The binder in this lesson covers a patch of the bacterial transcription termination/antitermination protein NusG where strands, loops and a helix meet, mixing hydrophobic and charged side chains. The binder is an antibody Fv, with its heavy and light chains each numbered sequentially. Every structure and every effect on binding here comes from computational prediction, not from measurement.

Target: MSKWYAVCTLPGREEKVGLELQNRINSKSMQDVITNVFIPTEEVMEIRRGEKRIVKRNLFPGYILVKMKWSEEGRLLIKETSGTIKFAGSNNEPAPLEDDEVEKILQVVEKRREKPQSKSVFEKGERVKIIEGPFVSLEGIVGELNPEKGKLQVMISIFGRETPVELECWQVESI

Starting design: VH: QVQLVQSGAEVKKPGASVKVSCKASGYTFPNYQIHWVRQAPGQGLEWMGEINFLVGIINYNEKFKSRVTMTRDTSTSTVYMELSSLRSEDTAVYYCARQDPRTGNYLWGQGTTVTVSS VL: DIQMTQSPSSLSASVGDRVTITCRASQGISKGLAWYQQKPGKAPKLLIYSVSTLYTGVPSRFSGSGSGTDFTFTISSLQPEDIATYYCQQNLPSPRTFGQGTKLEIK

Each candidate makes one substitution in the parent sequence, meaning the best design so far.

Problem: What is your verdict on heavy F29D: a predicted help, a hindrance, or neither for binding?

Solution: A predicted help. Heavy Phe29, in CDR-H1, only grazes the target's Arg112, whereas Asp29 forms a salt bridge with it. The pose shifts, and heavy Arg102 stops resting against the target's Arg57. A carboxylate seems to suit this basic spot better than a ring does. F29D joins the parent sequence.

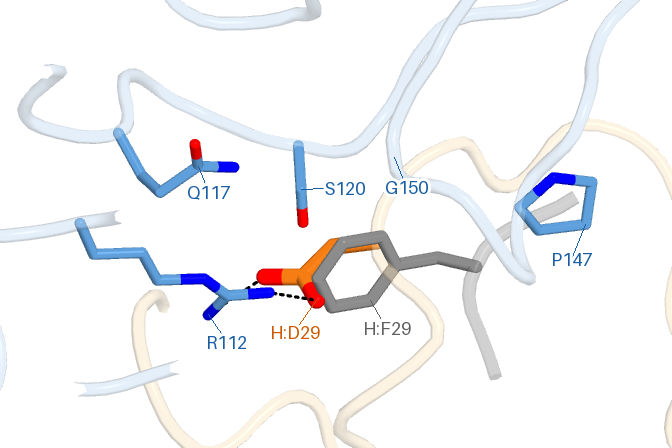
Heavy F29D near the target's Arg112, Gln117 and Ser120, with the old side chain gray, the new one orange and target residues blue. Here and below, any dashes link polar atoms that lie close in one sampled model; some don't hold up in repeat predictions, and the text doesn't count them.

Problem: How does heavy L54V change predicted affinity for the target?

Solution: It probably lowers it sharply. Heavy Leu54, in CDR-H2, lies against the target's Lys104 and hydrogen bonds to it through the backbone. With valine, no reliable pose emerges. Valine is shorter and branches next to the backbone, so it may both miss the lysine and strain the loop. Leu54 stays.

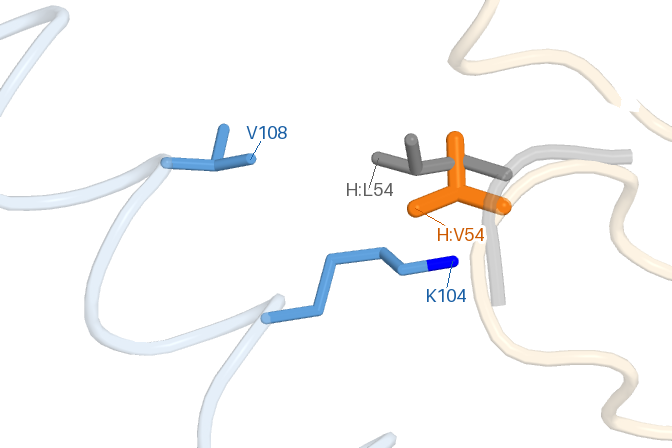
Heavy L54V, overlaid on the parent's pose, with the target's Lys104 and Val108.

Problem: Is the binder expected to bind better with heavy T28W?

Solution: No, the prediction is much worse. Heavy Thr28, in CDR-H1, has no lasting contact with the target, yet the tryptophan candidate cannot be placed with confidence. Lost contacts do not explain this, though the large ring may simply lack room. The parent sequence is unchanged.

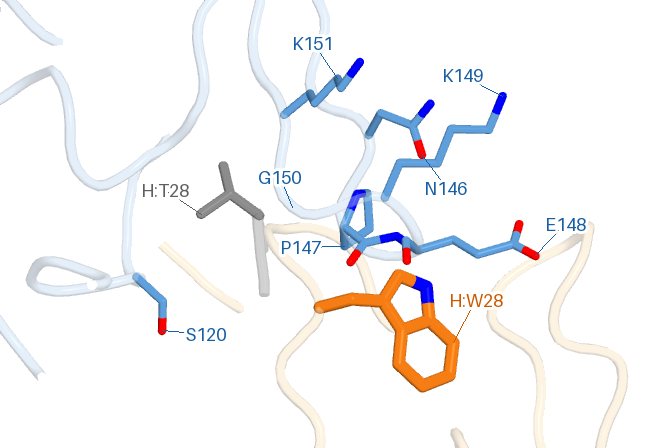
Heavy T28W, overlaid on the parent's pose, with the target's Ser120 and Asn146 through Lys151.

Problem: What happens to modelled binding in the heavy E50G candidate?

Solution: It likely goes down a long way. Heavy Glu50, in CDR-H2, hydrogen bonds to the target's Tyr63, and the glycine version has no trustworthy pose. Glycine removes the acceptor for the tyrosine hydroxyl and loosens the backbone, and either could be costly. Glu50 is kept.

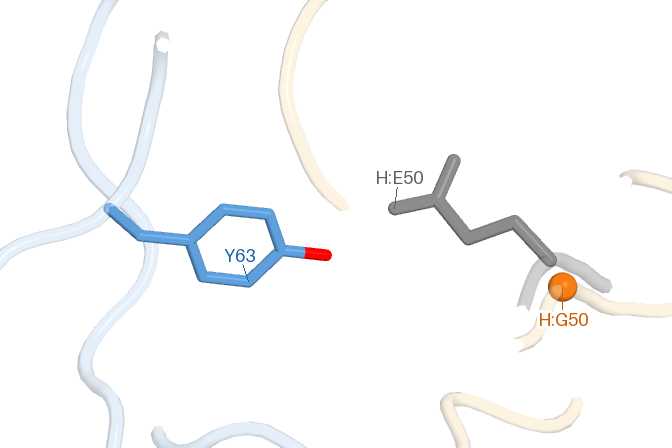
Heavy E50G, overlaid on the parent's pose, with the target's Tyr63.

Problem: Which tag fits predicted binding for heavy N59Y: better, worse or tie?

Solution: Worse, by a wide margin. Heavy Asn59, in CDR-H2, sits against the target's Ala88 and hydrogen bonds to the backbone of Gly89. Tyrosine leaves the pose unresolved. A small amide can approach the target's main chain closely, where a long aromatic side chain probably cannot fit. Asn59 remains.

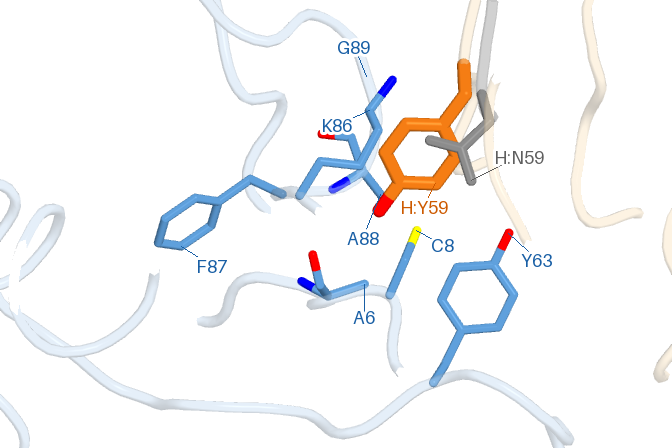
Heavy N59Y, overlaid on the parent's pose, with the target's Tyr63, Lys86, Ala88 and Gly89.

Problem: Would you call heavy R102Y a help, a hindrance, or neither for predicted binding?

Solution: A help, by the prediction. Heavy Arg102, in CDR-H3, forms a salt bridge with the target's Glu42. Tyr102 hydrogen bonds to that glutamate instead and leans on the target's Arg57 as the pose shifts. In the starting design Arg102 lay close to Arg57, so removing a positive charge from this neighbourhood may outweigh losing the salt bridge. R102Y is carried forward.

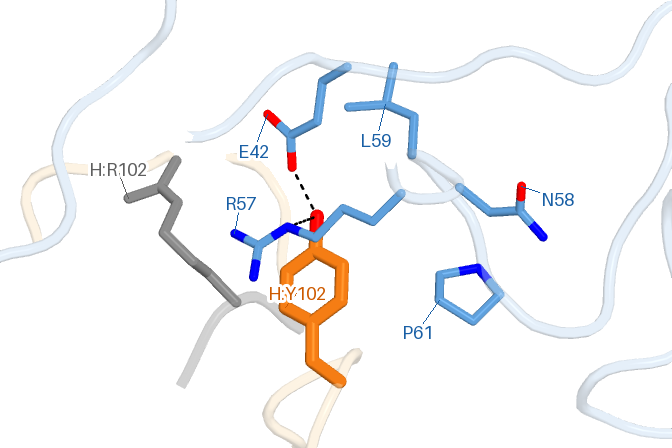
Heavy R102Y, with the parent overlaid on the new pose, near the target's Glu42, Arg57 and Pro61.

Problem: What does heavy I57S do to computed affinity?

Solution: It probably lowers it greatly. Heavy Ile57, in CDR-H2, nestles against the target's Ala6, Tyr63 and Leu97, and the serine candidate finds no dependable pose. A small polar group is presumably a poor filler for this hydrophobic hollow. Ile57 stays.

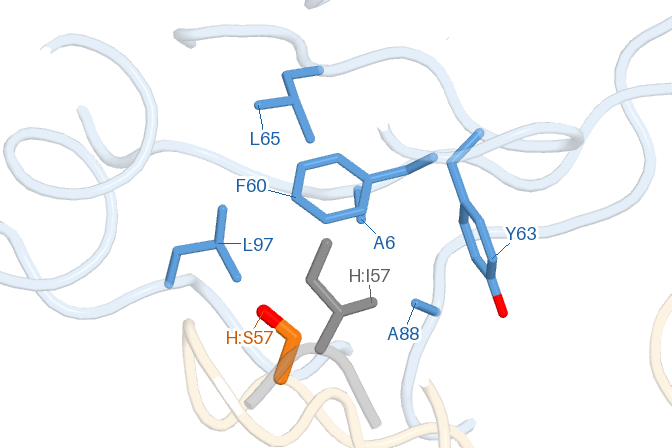
Heavy I57S, overlaid on the parent's pose, with the target's Ala6, Phe60, Tyr63 and Leu97.

Problem: Does the modelled binder hold the target better with heavy I57A?

Solution: No, far worse in the model. Alanine replaces the same isoleucine against the target's Ala6, Tyr63 and Leu97, and again no convincing pose appears. Since alanine is nonpolar, serine's hydroxyl is unlikely to be the whole trouble, and the hollow appears to need bulk. The parent sequence keeps Ile57.

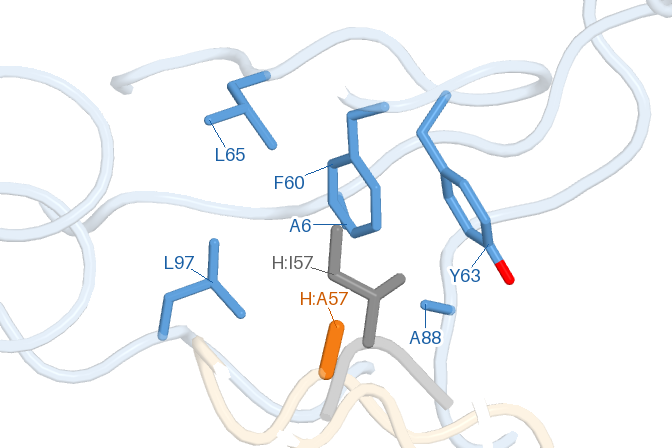
Heavy I57A with the target's Ala6, Phe60, Tyr63 and Leu97.

Problem: Where does predicted binding go in the heavy G56P candidate?

Solution: It likely goes up. Heavy Gly56, in CDR-H2, makes no consistent contact, while Pro56 presses against the target's Glu101. Elsewhere, heavy Tyr102 gains contact with the target's Val44, and light Leu92 loses contact with its Ile85. Proline adds surface and restricts the backbone, which may hold the loop in a useful shape. G56P enters the parent sequence.

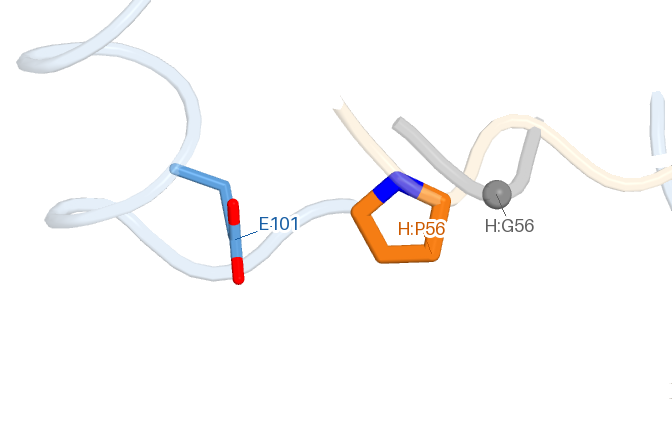
Heavy G56P with the target's Glu101.

Problem: How would you tag the computed binding of light P93I: better, worse or tie?

Solution: Tie. Light Pro93, in CDR-L3, touches the target's Cys8 and Ile85, and Ile93 keeps only Ile85. Heavy Asn59 trades its hydrogen bond to the target's Lys86 for bonds to Tyr63 and the Gly89 backbone. Heavy Glu62 loses its salt bridge with Lys86, and heavy Tyr102 leaves the target's Val44. The gains and losses seem to cancel, and Pro93 is retained.

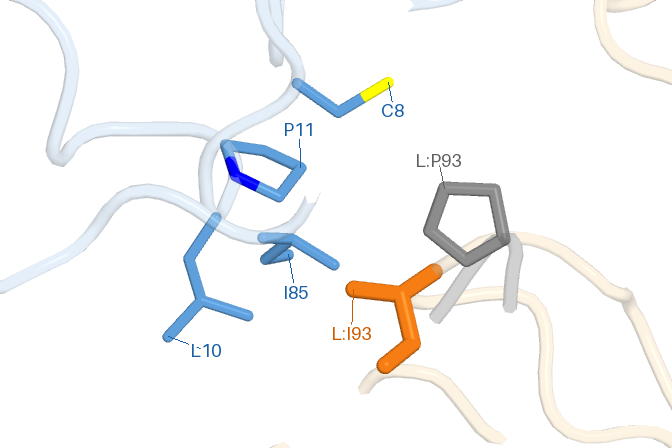
Light P93I with the target's Cys8, Leu10, Pro11 and Ile85.

Problem: Is heavy V55N a help, a hindrance, or neither for modelled binding?

Solution: A large predicted hindrance. Heavy Val55, in CDR-H2, fits against the target's Phe60, Leu97 and Ile105, and with asparagine the pose becomes uncertain. Burying an amide among these side chains would probably strip away its water without supplying hydrogen bonding partners. Val55 stays.

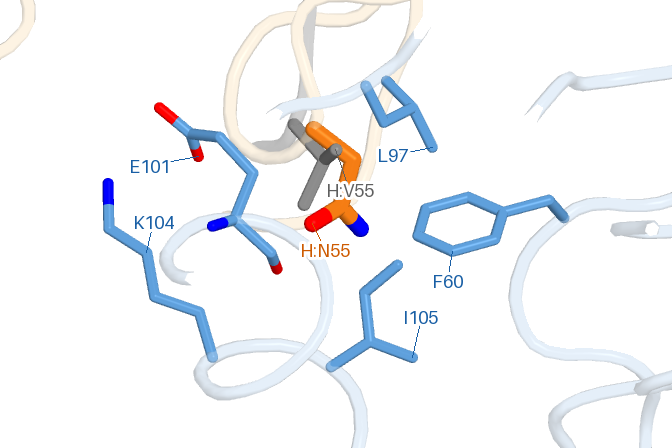
Heavy V55N, overlaid on the parent's pose, with the target's Phe60, Leu97 and Ile105.

Problem: How does expected affinity change with heavy N31D?

Solution: It probably falls steeply. Heavy Asn31, in CDR-H1, hydrogen bonds to the backbone of the target's Leu59 and rests on Phe60. Asp31 gives up these contacts and forms salt bridges with the target's Arg57 and Arg112, but also comes near its like-charged Glu42. Aspartate lacks the amide's hydrogen bond donor, and that loss plus the repulsion may outweigh the salt bridges. Asn31 is kept.

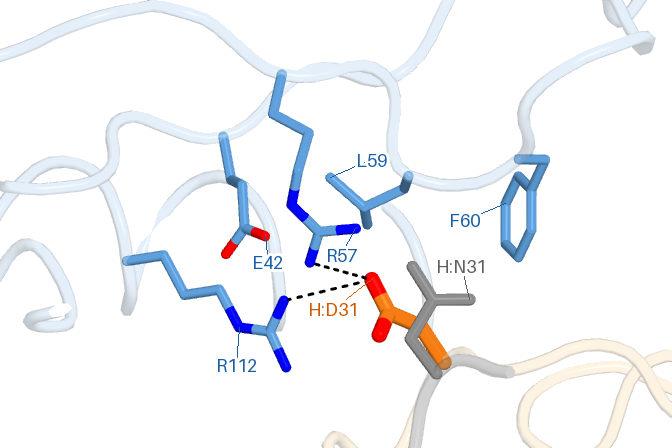
Heavy N31D with the target's Glu42, Arg57, Leu59, Phe60 and Arg112.

Problem: Is binding predicted to be better with heavy D29Q?

Solution: No, it is predicted to be worse. Heavy Asp29 now forms salt bridges with the target's Arg112 and Lys119, while Gln29 holds no persistent contact. Heavy Tyr102 also loses the target's Val44. With both phenylalanine and glutamine trailing aspartate, negative charge looks like the useful feature. Asp29 remains.

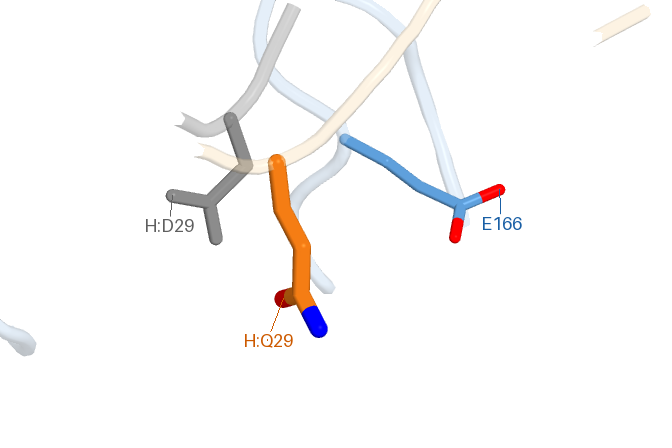
Heavy D29Q, with the parent overlaid on the new pose, and the target's Glu166.

Problem: What becomes of computed binding in the heavy Y102T candidate?

Solution: It likely stays put. Heavy Tyr102 now lies against the target's Val44, Glu46, Arg57 and Lys119 and hydrogen bonds to Glu46, whereas Thr102 merely brushes Arg57 and Lys119. Those lost contacts do not account for a tie. The earlier gain may therefore owe more to removing arginine than to adding a ring. The parent sequence keeps Tyr102.

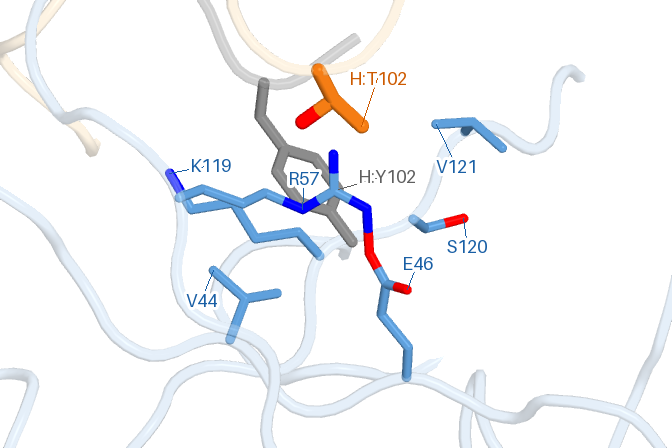
Heavy Y102T with the target's Val44, Glu46, Arg57 and Lys119.

Problem: Better, worse or tie: what is the predicted tag for heavy P30E?

Solution: Tie. Heavy Pro30, in CDR-H1, just skims the target's Arg112, and Glu30 forms no stable contact. A negative charge near basic residues apparently earns little unless it pairs with one. Pro30 stays.

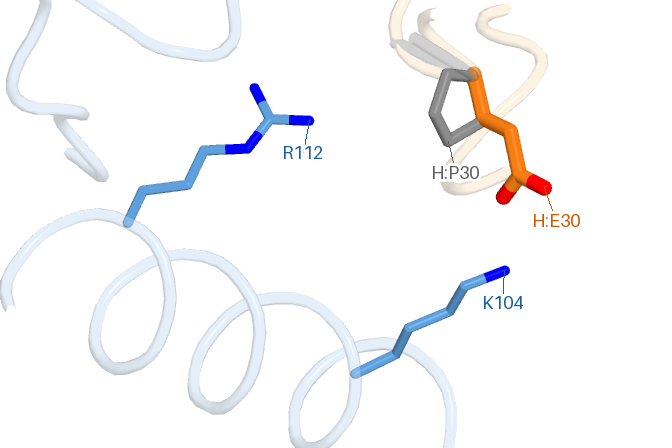
Heavy P30E with the target's Lys104 and Arg112.

The best design overall carries heavy F29D/G56P/R102Y. It is predicted to bind far better than the starting design, although its modelled interface is only moderately confident.

Final design: VH: QVQLVQSGAEVKKPGASVKVSCKASGYTDPNYQIHWVRQAPGQGLEWMGEINFLVPIINYNEKFKSRVTMTRDTSTSTVYMELSSLRSEDTAVYYCARQDPYTGNYLWGQGTTVTVSS VL: DIQMTQSPSSLSASVGDRVTITCRASQGISKGLAWYQQKPGKAPKLLIYSVSTLYTGVPSRFSGSGSGTDFTFTISSLQPEDIATYYCQQNLPSPRTFGQGTKLEIK

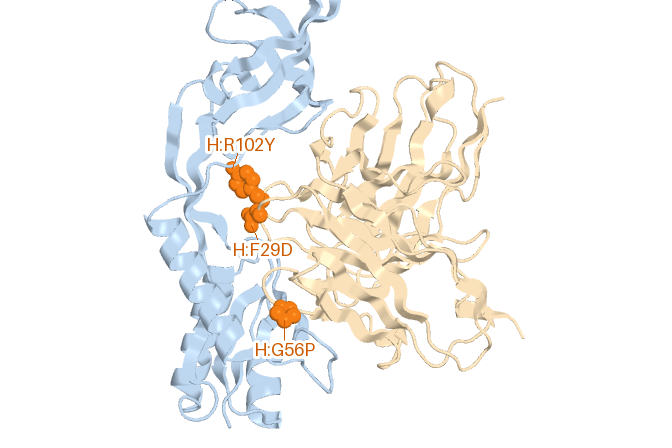
The final complex, with the target pale blue, the binder pale orange and the side chains that differ from the start as orange spheres.

Against this target, the predictions favor a hydrophobic CDR-H2. Heavy Val55 and Ile57 cover the patch formed by the target's Ala6, Phe60, Tyr63, Leu97 and Ile105, heavy Leu54 is preferred to valine, and heavy Pro56 meets the target's Glu101. Around this core they favor well-placed polar groups: heavy Glu50 for the target's Tyr63, a compact heavy Asn59 near its Lys86 and Gly89, and a neutral heavy Asn31 for its Leu59 backbone.

They also favor an acidic side chain at heavy 29, facing the target's Arg112 and Lys119, and an uncharged one at heavy 102, where tyrosine and threonine do about equally well. Heavy 30 and light 93 tolerate the substitutions tried. The changes to avoid are shrinking the CDR-H2 hydrophobic residues or making them polar, removing the side chain at heavy 50, placing large rings at heavy 28 or 59, and trading the backbone hydrogen bond at heavy 31 for a negative charge.